The starting design was a nanobody directed at the iron-sulfur cluster insertion protein ErpA from Psychromonas ingrahamii.

Target sequence: MTSEVQVEVAMPIYFSDSAANKVKGLIAEEENPNMKLRVYVTGGGCSGFSYGFTFAETANEDDTKIENAGVTLLVDPMSLQYLVGGTVDYTNGLEGSRFFVNNPNATATCGCGSSFSM

Starting nanobody: QVQLQESGGGLVQAGGSLRLSCAASGRTWFINAMGWYRQAPGKEREFVATIDRDGSTNYADSVKGRFTISRDNAKNTVYLQMNSLKPEDTAVYYCAASENLGASLYDTGGGYDYWGQGTQVTVSS

The predicted pose of the binder on its target:
Amino acid sequence: MTSEVQVEVAMPIYFSDSAANKVKGLIAEEENPNMKLRVYVTGGGCSGFSYGFTFAETANEDDTKIENAGVTLLVDPMSLQYLVGGTVDYTNGLEGSRFFVNNPNATATCGCGSSFSM
Amino acid sequence: QVQLQESGGGLVQAGGSLRLSCAASGRTWFINAMGWYRQAPGKEREFVATIDRDGSTNYADSVKGRFTISRDNAKNTVYLQMNSLKPEDTAVYYCAASENLGASLYDTGGGYDYWGQGTQVTVSS
């Protein structure tokens, strides 16, 4: 009896518990249950590209959606290329509180943590 | 979508105090970091202070210990308490706001999404 080979499809990007729980708290604070987190990449910054994060109330038809803890992370198709294999995370440290991307495929980040190069 | 209105500027003698306010209106729940920049005549705009939604702050070295930024999230308003004012603090002060939830408080390059029209602060000797 031959078993069908199960190909595990890796998530294109990971949405950490820390980040999802922070968004969940912000949804409660703002009383906006449609709120979703969007991660995006733009040109510029000290290392050539920048990660950004904003809220979205709706998804675009071609967005990639990643869910954790009942919270949705959205990524547009152009940005996804630069984020594959990365993790969207949240820090609450001495440098303040912010969302960030931990991307093992990035070749450099600037000291601020907002820029990267590939 | 977001409009910023500064107030509280004016003329003050060296050693005096002023309190600036910046009220945000519009779709304000998307606002993360808010801050203050200033521009003196003939000089480039420079960073003064920033604060995030959780209340963490960063200050330019030139104002540390004299200026305090604070924020009232319920009113969507940020304040800059300016004490021990010096003539070199004379500038137009601009409020700025960012929707980028990933922006570091230490990325002071002025990549904010929204800017106010500015309020004049003049410190006489």
């Amino acid at each position: 009896m031959t078993s069908e080979v199960q190909v595990e499809v890796a998530m294109p990007i990971y949405f950490s518990d820390s980040a999802a729980n922070k968004v969940k708290g912000l949804i409660a604070e703002e009383e906006n249950p449609n709120m979703k987190l969007r991660v995006y990449v733009t040109g510029g910054g000290c290392s050539g590209f920048s990660y950004g994060f904003t809220f979205a109330e709706t998804a675009n038809e071609d967005d990639t959606k990643i869910e954790n803890a009942g919270v949705t992370l959205l990524v547009d198709p152009m940005s996804l290329q630069y984020l594959v294999g990365g993790t969207v995370d949240y820090t609450n440290g001495l440098e303040g509180s912010r969302f960030f991307v931990n991307n093992p495929n990035a070749t450099a980040t600037c000291g601020c943590g907002s820029s990267f190069s590939m | 979508q977001v409009q910023l209105q500064e107030s509280g500027g004016g003329l003050v003698q060296a050693g005096g105090s002023l309190r600036l306010s910046c009220a945000a209106s519009g779709r304000t729940w998307f606002i993360n970091a808010m801050g203050w920049y200033r521009q003196a005549p003939g000089k480039e705009r420079e960073f003064v202070a920033t604060i995030d939604r959780d209340g963490s702050t960063n200050y330019a070295d030139s104002v540390k210990g004299r200026f305090t930024i604070s924020r009232d999230n319920a009113k969507n308003t940020v304040y800059l308490q300016m004490n021990s004012l010096k003539p070199e603090d004379t500038a137009v002060y601009y409020c700025a706001a960012s929707e980028n939830l990933g922006a570091s408080l230490y990325d002071t390059g002025g990549g904010y999404d929204y800017w106010g029209q500015g309020t004049q602060v003049t410190v006489s000797s």

All structures were predicted, and each effect on binding was judged from a model's score rather than measured. Residues are numbered sequentially along each chain.

The nanobody sat across ErpA's strands and an adjoining helix. In CDR3, Leu101 lay against target Phe53, Thr54, Phe55 and Phe99. In CDR2, Arg53 and Asp54 formed salt bridges with target Glu30 and Lys22, respectively, while Trp29 in CDR1 rested on target Glu30, Met35 and Glu57. Each trial was compared with the working design, the best found up to that point.

## Trial 1: Position 30

With Phe30Gly in CDR1, the nanobody was more likely to bind, by the model. The phenylalanine had rested on target Phe55, which glycine hardly reached, and binder Asn100 lost its packing on target Gly52. Lost contacts do not explain a gain, though glycine may have let the loop settle more comfortably. The substitution was kept.

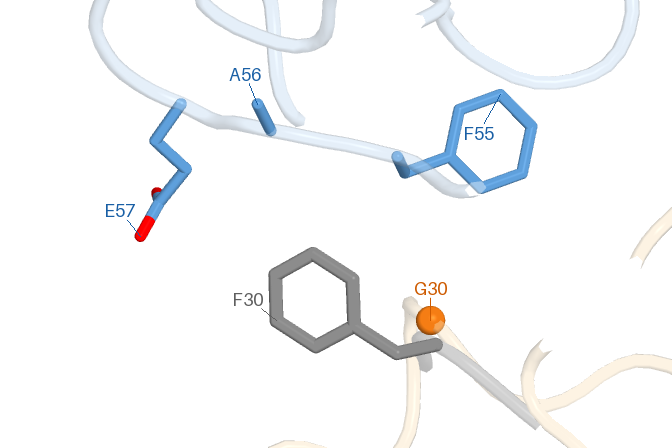
Phe30Gly beside target Phe55, Ala56 and Glu57, with the old side chain in gray, the new residue in orange and target residues in blue. The close-ups each come from a single predicted structure, whose polar contacts are dashed; the discussion ignores those that don't recur across predictions.

## Trial 2: Position 103

Ala103Gln in CDR3 performed about the same in silico and was not adopted. Both alanine and glutamine only grazed target Arg98, so the longer polar side chain found no new partner.

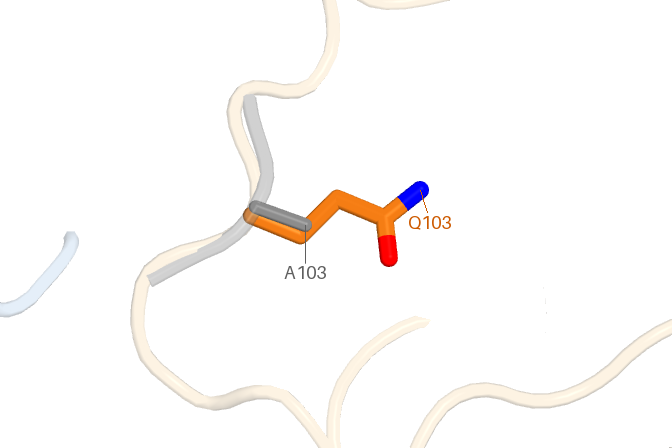
Ala103Gln, with no target residue near enough to be drawn.

## Trial 3: Positions 29 and 106

Trp29Tyr with Tyr106Arg was comparable by the score, leaving the working design unchanged. Tyr29 kept most of tryptophan's packing and hydrogen-bonded to target Glu57. Arg106 added a salt bridge to target Glu95, and the backbone of binder Gly102 bonded to target Arg98. The new polar contacts may have only repaid the cost of displacing water.

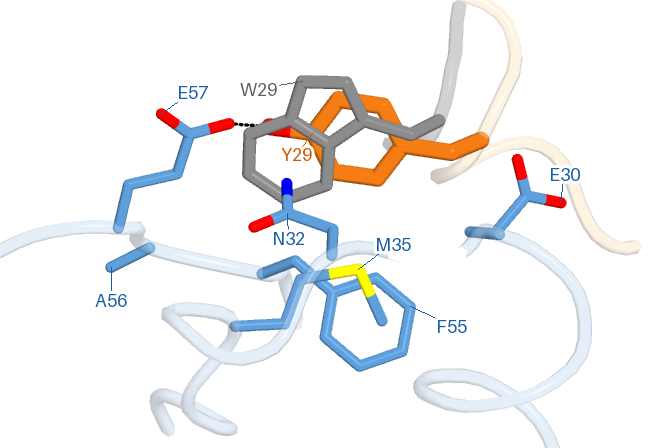
Trp29Tyr among target Glu30, Met35, Phe55 and Glu57.

## Trial 4: Positions 33 and 56

Ala33Leu and Ser56Asn together outperformed the working design in silico, and both were carried forward. In CDR2, Asn56 settled against target Gly96, which serine had only brushed, and binder Gly102 gained a backbone hydrogen bond to target Arg98. Position 33 had no steady target contact before or after, although leucine could have acted by supporting the binder's loops.

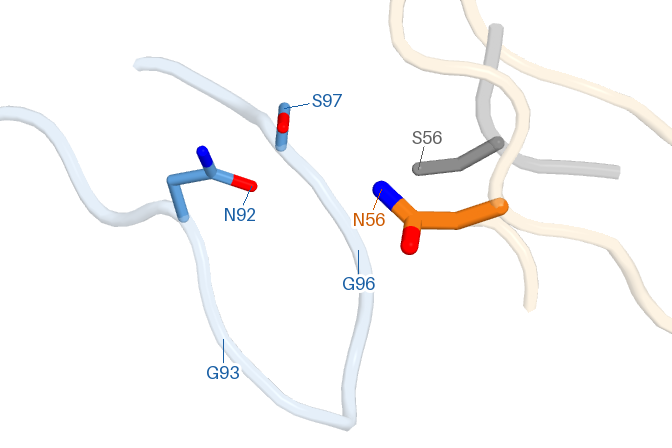
Ser56Asn near target Asn92, Gly96 and Ser97.

## Trial 5: Positions 104 and 105

Combining Ser104Lys with Leu105Tyr gave a design that was inferior by the score. Where serine had made only glancing contacts, lysine pressed against target Arg98, probably an unfavorable meeting of positive charges. Tyr105, like leucine, scarcely reached target Glu95. Binder Gly102 lost its bond to Arg98, and binder Tyr106 its packing on Glu95. The pair was dropped.

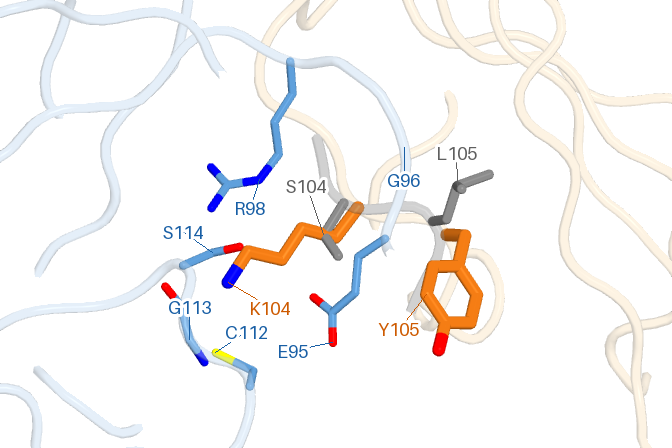
Ser104Lys and Leu105Tyr with target Glu95, Gly96, Arg98 and Cys112.

## Trial 6: Positions 53 and 102

Arg53Asn plus Gly102Asp made the nanobody far less likely to bind, by the model, and was rejected. No reliable pose emerged, so only the old contacts offer clues. Neutral asparagine could not preserve Arg53's salt bridge to target Glu30, and aspartate may have crowded the spot where Gly102's backbone met target Arg98. Either could have been responsible.

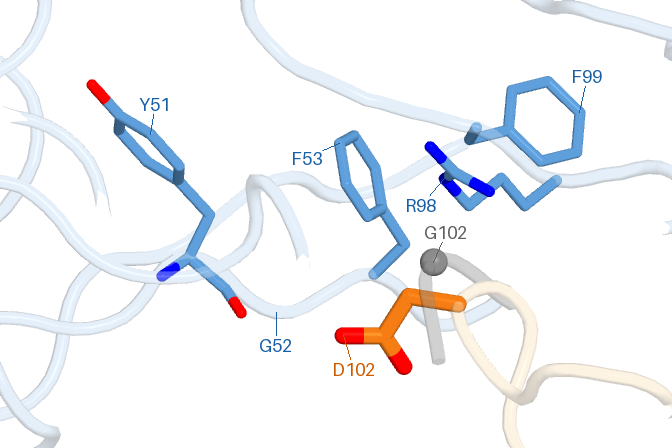
Gly102Asp with target Tyr51, Phe53, Arg98 and Phe99.

## Trial 7: Positions 103 and 106

The pairing of Ala103Gln and Tyr106Thr was superior by the score and became the working design. Gln103 still only skimmed target Arg98, while threonine gave up tyrosine's packing on target Glu95. Binder Ser104 and Leu105 now lay against Glu95 instead, and Leu105 formed a backbone-to-backbone hydrogen bond with it. Since Ala103Gln alone had changed little earlier, a plausible reading is that removing the bulky ring let CDR3 fit this target loop more closely.

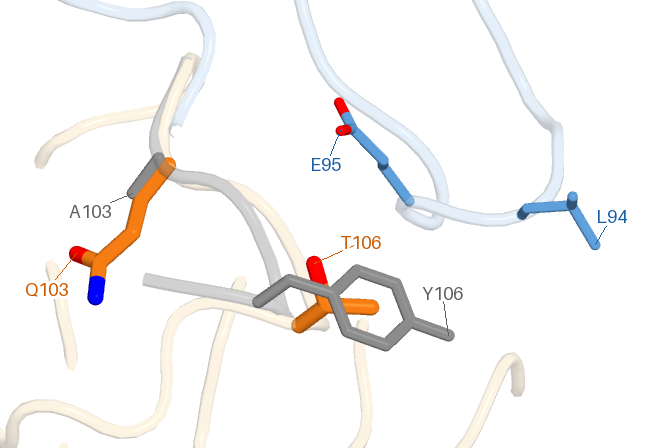
Tyr106Thr and Ala103Gln with target Leu94 and Glu95.

## Trial 8: Positions 104 and 105

Ser104Asp with Leu105Asn underperformed by a wide margin in silico and was discarded. Asp104 formed a salt bridge with target Arg98 but also brought its negative charge close to target Glu95. Asn105 lost leucine's packing on target Glu95 and Gly96, along with the backbone bond to Glu95. With opposite target charges nearby, position 104 may suit a neutral residue best, though it was never changed alone.

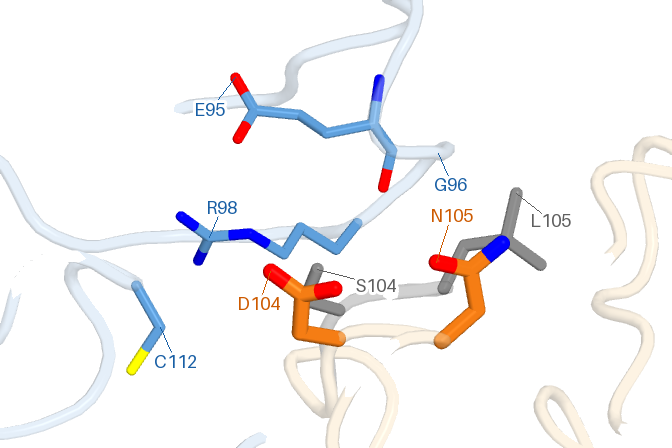
Ser104Asp and Leu105Asn near target Glu95, Gly96, Arg98 and Cys112.

## Trial 9: Positions 30 and 101

Gly30Arg and Leu101Glu together were far inferior by the score, and neither was kept. The model could not place this variant with confidence. Leu101 had nestled among target Phe53, Phe55 and Phe99, where burying a carboxylate would probably be costly. Arginine also returned bulk to position 30 and may have shared the blame.

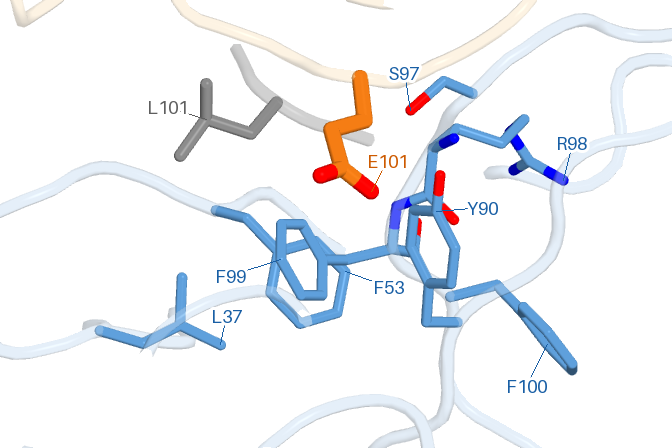
Leu101Glu, laid onto the earlier design's pose, among target Leu37, Phe53, Tyr90 and Phe99.

## Trial 10: Positions 56 and 101

Carrying Asn56Met and Leu101Phe, the nanobody was about as likely to bind, by the model, so the working design stood. Met56 stayed against target Gly96 but lacked asparagine's hydrogen bond to target Asn92. Phe101 preserved the backbone bonds to target Phe53 and Phe99, trading packing on target Phe53 and Thr54 for Leu26. This nonpolar patch appeared to tolerate a larger hydrophobic residue.

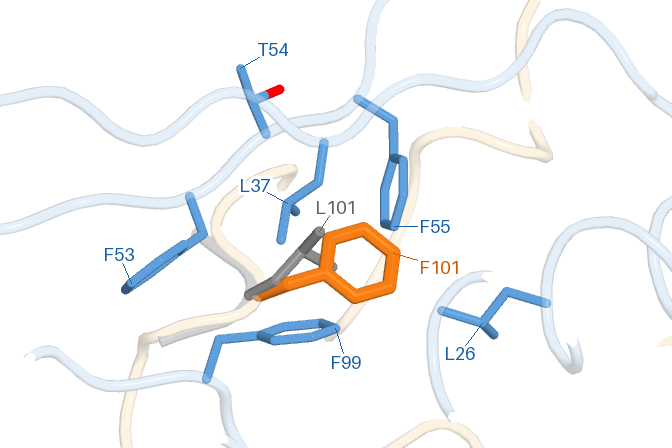
Leu101Phe among target Leu26, Phe53, Phe55 and Phe99.

## Trial 11: Position 56

Asn56Ser underperformed in silico, and asparagine was retained. The shorter serine lost the hydrogen bond to target Asn92 and the close fit against target Gly96, while binder Ser104 slipped from target Glu95. This single reversal suggests that asparagine's reach had contributed to the gain in trial 4.

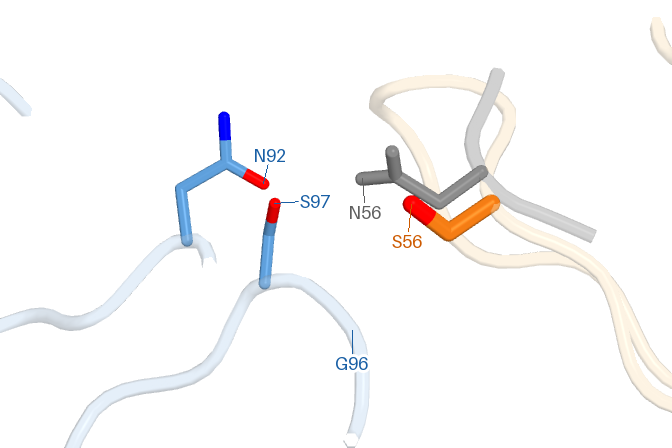
Asn56Ser beside target Asn92, Gly96 and Ser97.

## Trial 12: Position 52

By the score, Asp52Asn in CDR2 was inferior, and it was set aside. Both side chains hydrogen-bonded to the backbone of target Ser97, but their neighbors rearranged. Binder Asn32 lost its bond to Ser97, binder Asp54 lost its packing there, and binder Asn56 switched from target Asn92 to Ser97. Replacing an acceptor oxygen with a donor group may have unsettled this network.

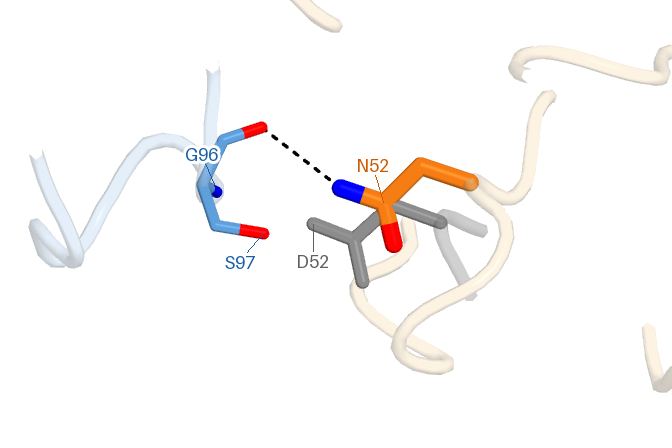
Asp52Asn next to target Gly96 and Ser97.

## Trial 13: Position 100

After Asn100Val in CDR3, the design was far less likely to bind, by the model, and was not pursued. Asparagine had hydrogen-bonded to the backbone of target Phe53, whereas the variant had no dependable pose. Valine's side chain cannot form that bond, and its branching may also have distorted the loop beside binder Leu101.

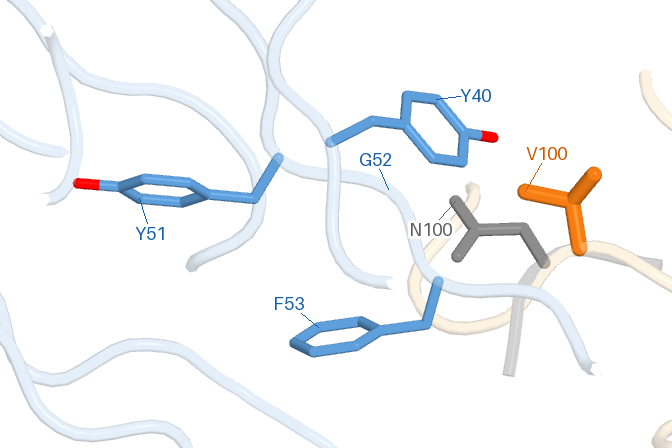
Asn100Val with target Tyr40, Tyr51, Gly52 and Phe53.

## Trial 14: Positions 27 and 56

Arg27Leu with Asn56Leu greatly underperformed in silico and was dropped. Arg27 had hydrogen-bonded to the backbone of target Phe55, but Leu27 found no lasting contact. Leu56 still lay on target Gly96, without the bond to target Asn92. Methionine had been tolerated at position 56 in another pair, which points tentatively to the loss of Arg27.

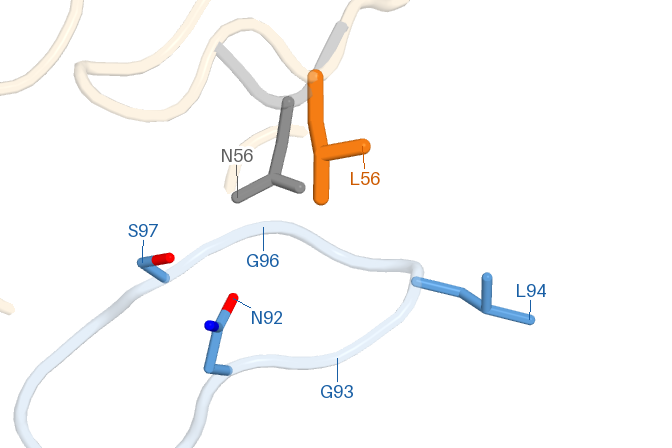
Asn56Leu near target Asn92, Leu94, Gly96 and Ser97.

## Trial 15: Positions 99 and 106

The combination of Glu99Asp and Thr106Pro proved far inferior by the score and was rejected. Either acid at position 99 only brushed target Phe53 and Thr54, and proline lost threonine's faint contact with target Leu94 and Glu95. Such small changes hardly explain the drop. Binder Asn32, Gly102 and Ser104 also lost contacts, so the rigid proline or the shorter acid may have reshaped CDR3.

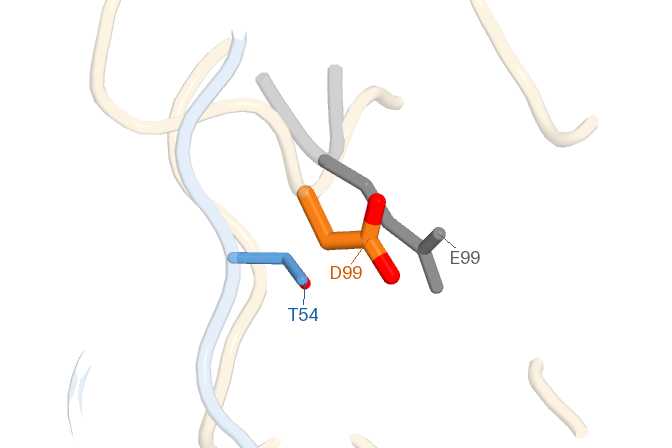
Glu99Asp beside target Thr54.

## Trial 16: Positions 29 and 100

Trp29Tyr together with Asn100Val left the nanobody much less likely to bind, by the model, and neither was adopted. Without a trustworthy pose, it was unclear whether tyrosine could replace tryptophan against target Glu30, Met35, Phe55 and Glu57. Asn100Val alone had caused a large drop, so it was probably the main cause here.

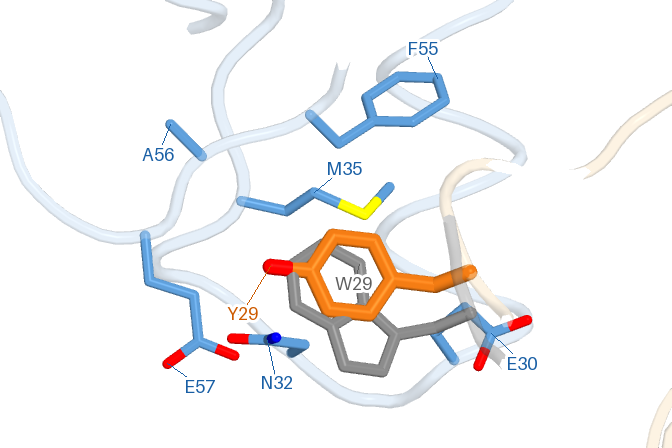
Trp29Tyr with target Glu30, Met35, Phe55 and Glu57.

## The resulting design

The best design overall came from trial 7 and carried Phe30Gly, Ala33Leu, Ser56Asn, Ala103Gln and Tyr106Thr. It far outperformed the start in silico, and its interface was predicted with confidence.

Final sequence: QVQLQESGGGLVQAGGSLRLSCAASGRTWGINLMGWYRQAPGKEREFVATIDRDGNTNYADSVKGRFTISRDNAKNTVYLQMNSLKPEDTAVYYCAASENLGQSLTDTGGGYDYWGQGTQVTVSS

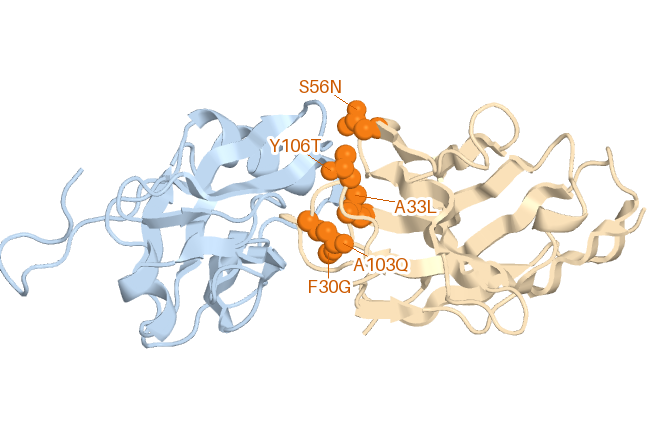
The whole final complex, with ErpA in pale blue, the nanobody in pale orange and side chains that differ from the start as orange spheres.

## What ErpA asks of a binder

The predictions favor a hydrophobic residue at binder position 101, leucine or possibly phenylalanine, set among the target's phenylalanines with its backbone bonded to Phe53 and Phe99. Beside it, they favor Asn100 for its hydrogen bond to the target backbone, and probably glycine at 102.

In CDR2, the preferred chemistry is polar: Asp52 facing target Ser97, Arg53 pairing with target Glu29 and Glu30, Asp54 pairing with target Lys22, and Asn56 reaching target Asn92 and Gly96. In CDR1, the best predictions combine Arg27, an aromatic residue at 29 and glycine at 30. Along target Glu95, they favor neutral Ser104, hydrophobic Leu105 and a modest side chain such as threonine at 106.

The clearest things to avoid are valine at 100, asparagine at 52 and serine at 56, each tested alone. Paired substitutions also caution against charge at 101, 102 or 104, proline at 106, and removing the arginines at 27 or 53. Overall, the predictions favor loops that fit closely against ErpA's backbone over additional salt bridges.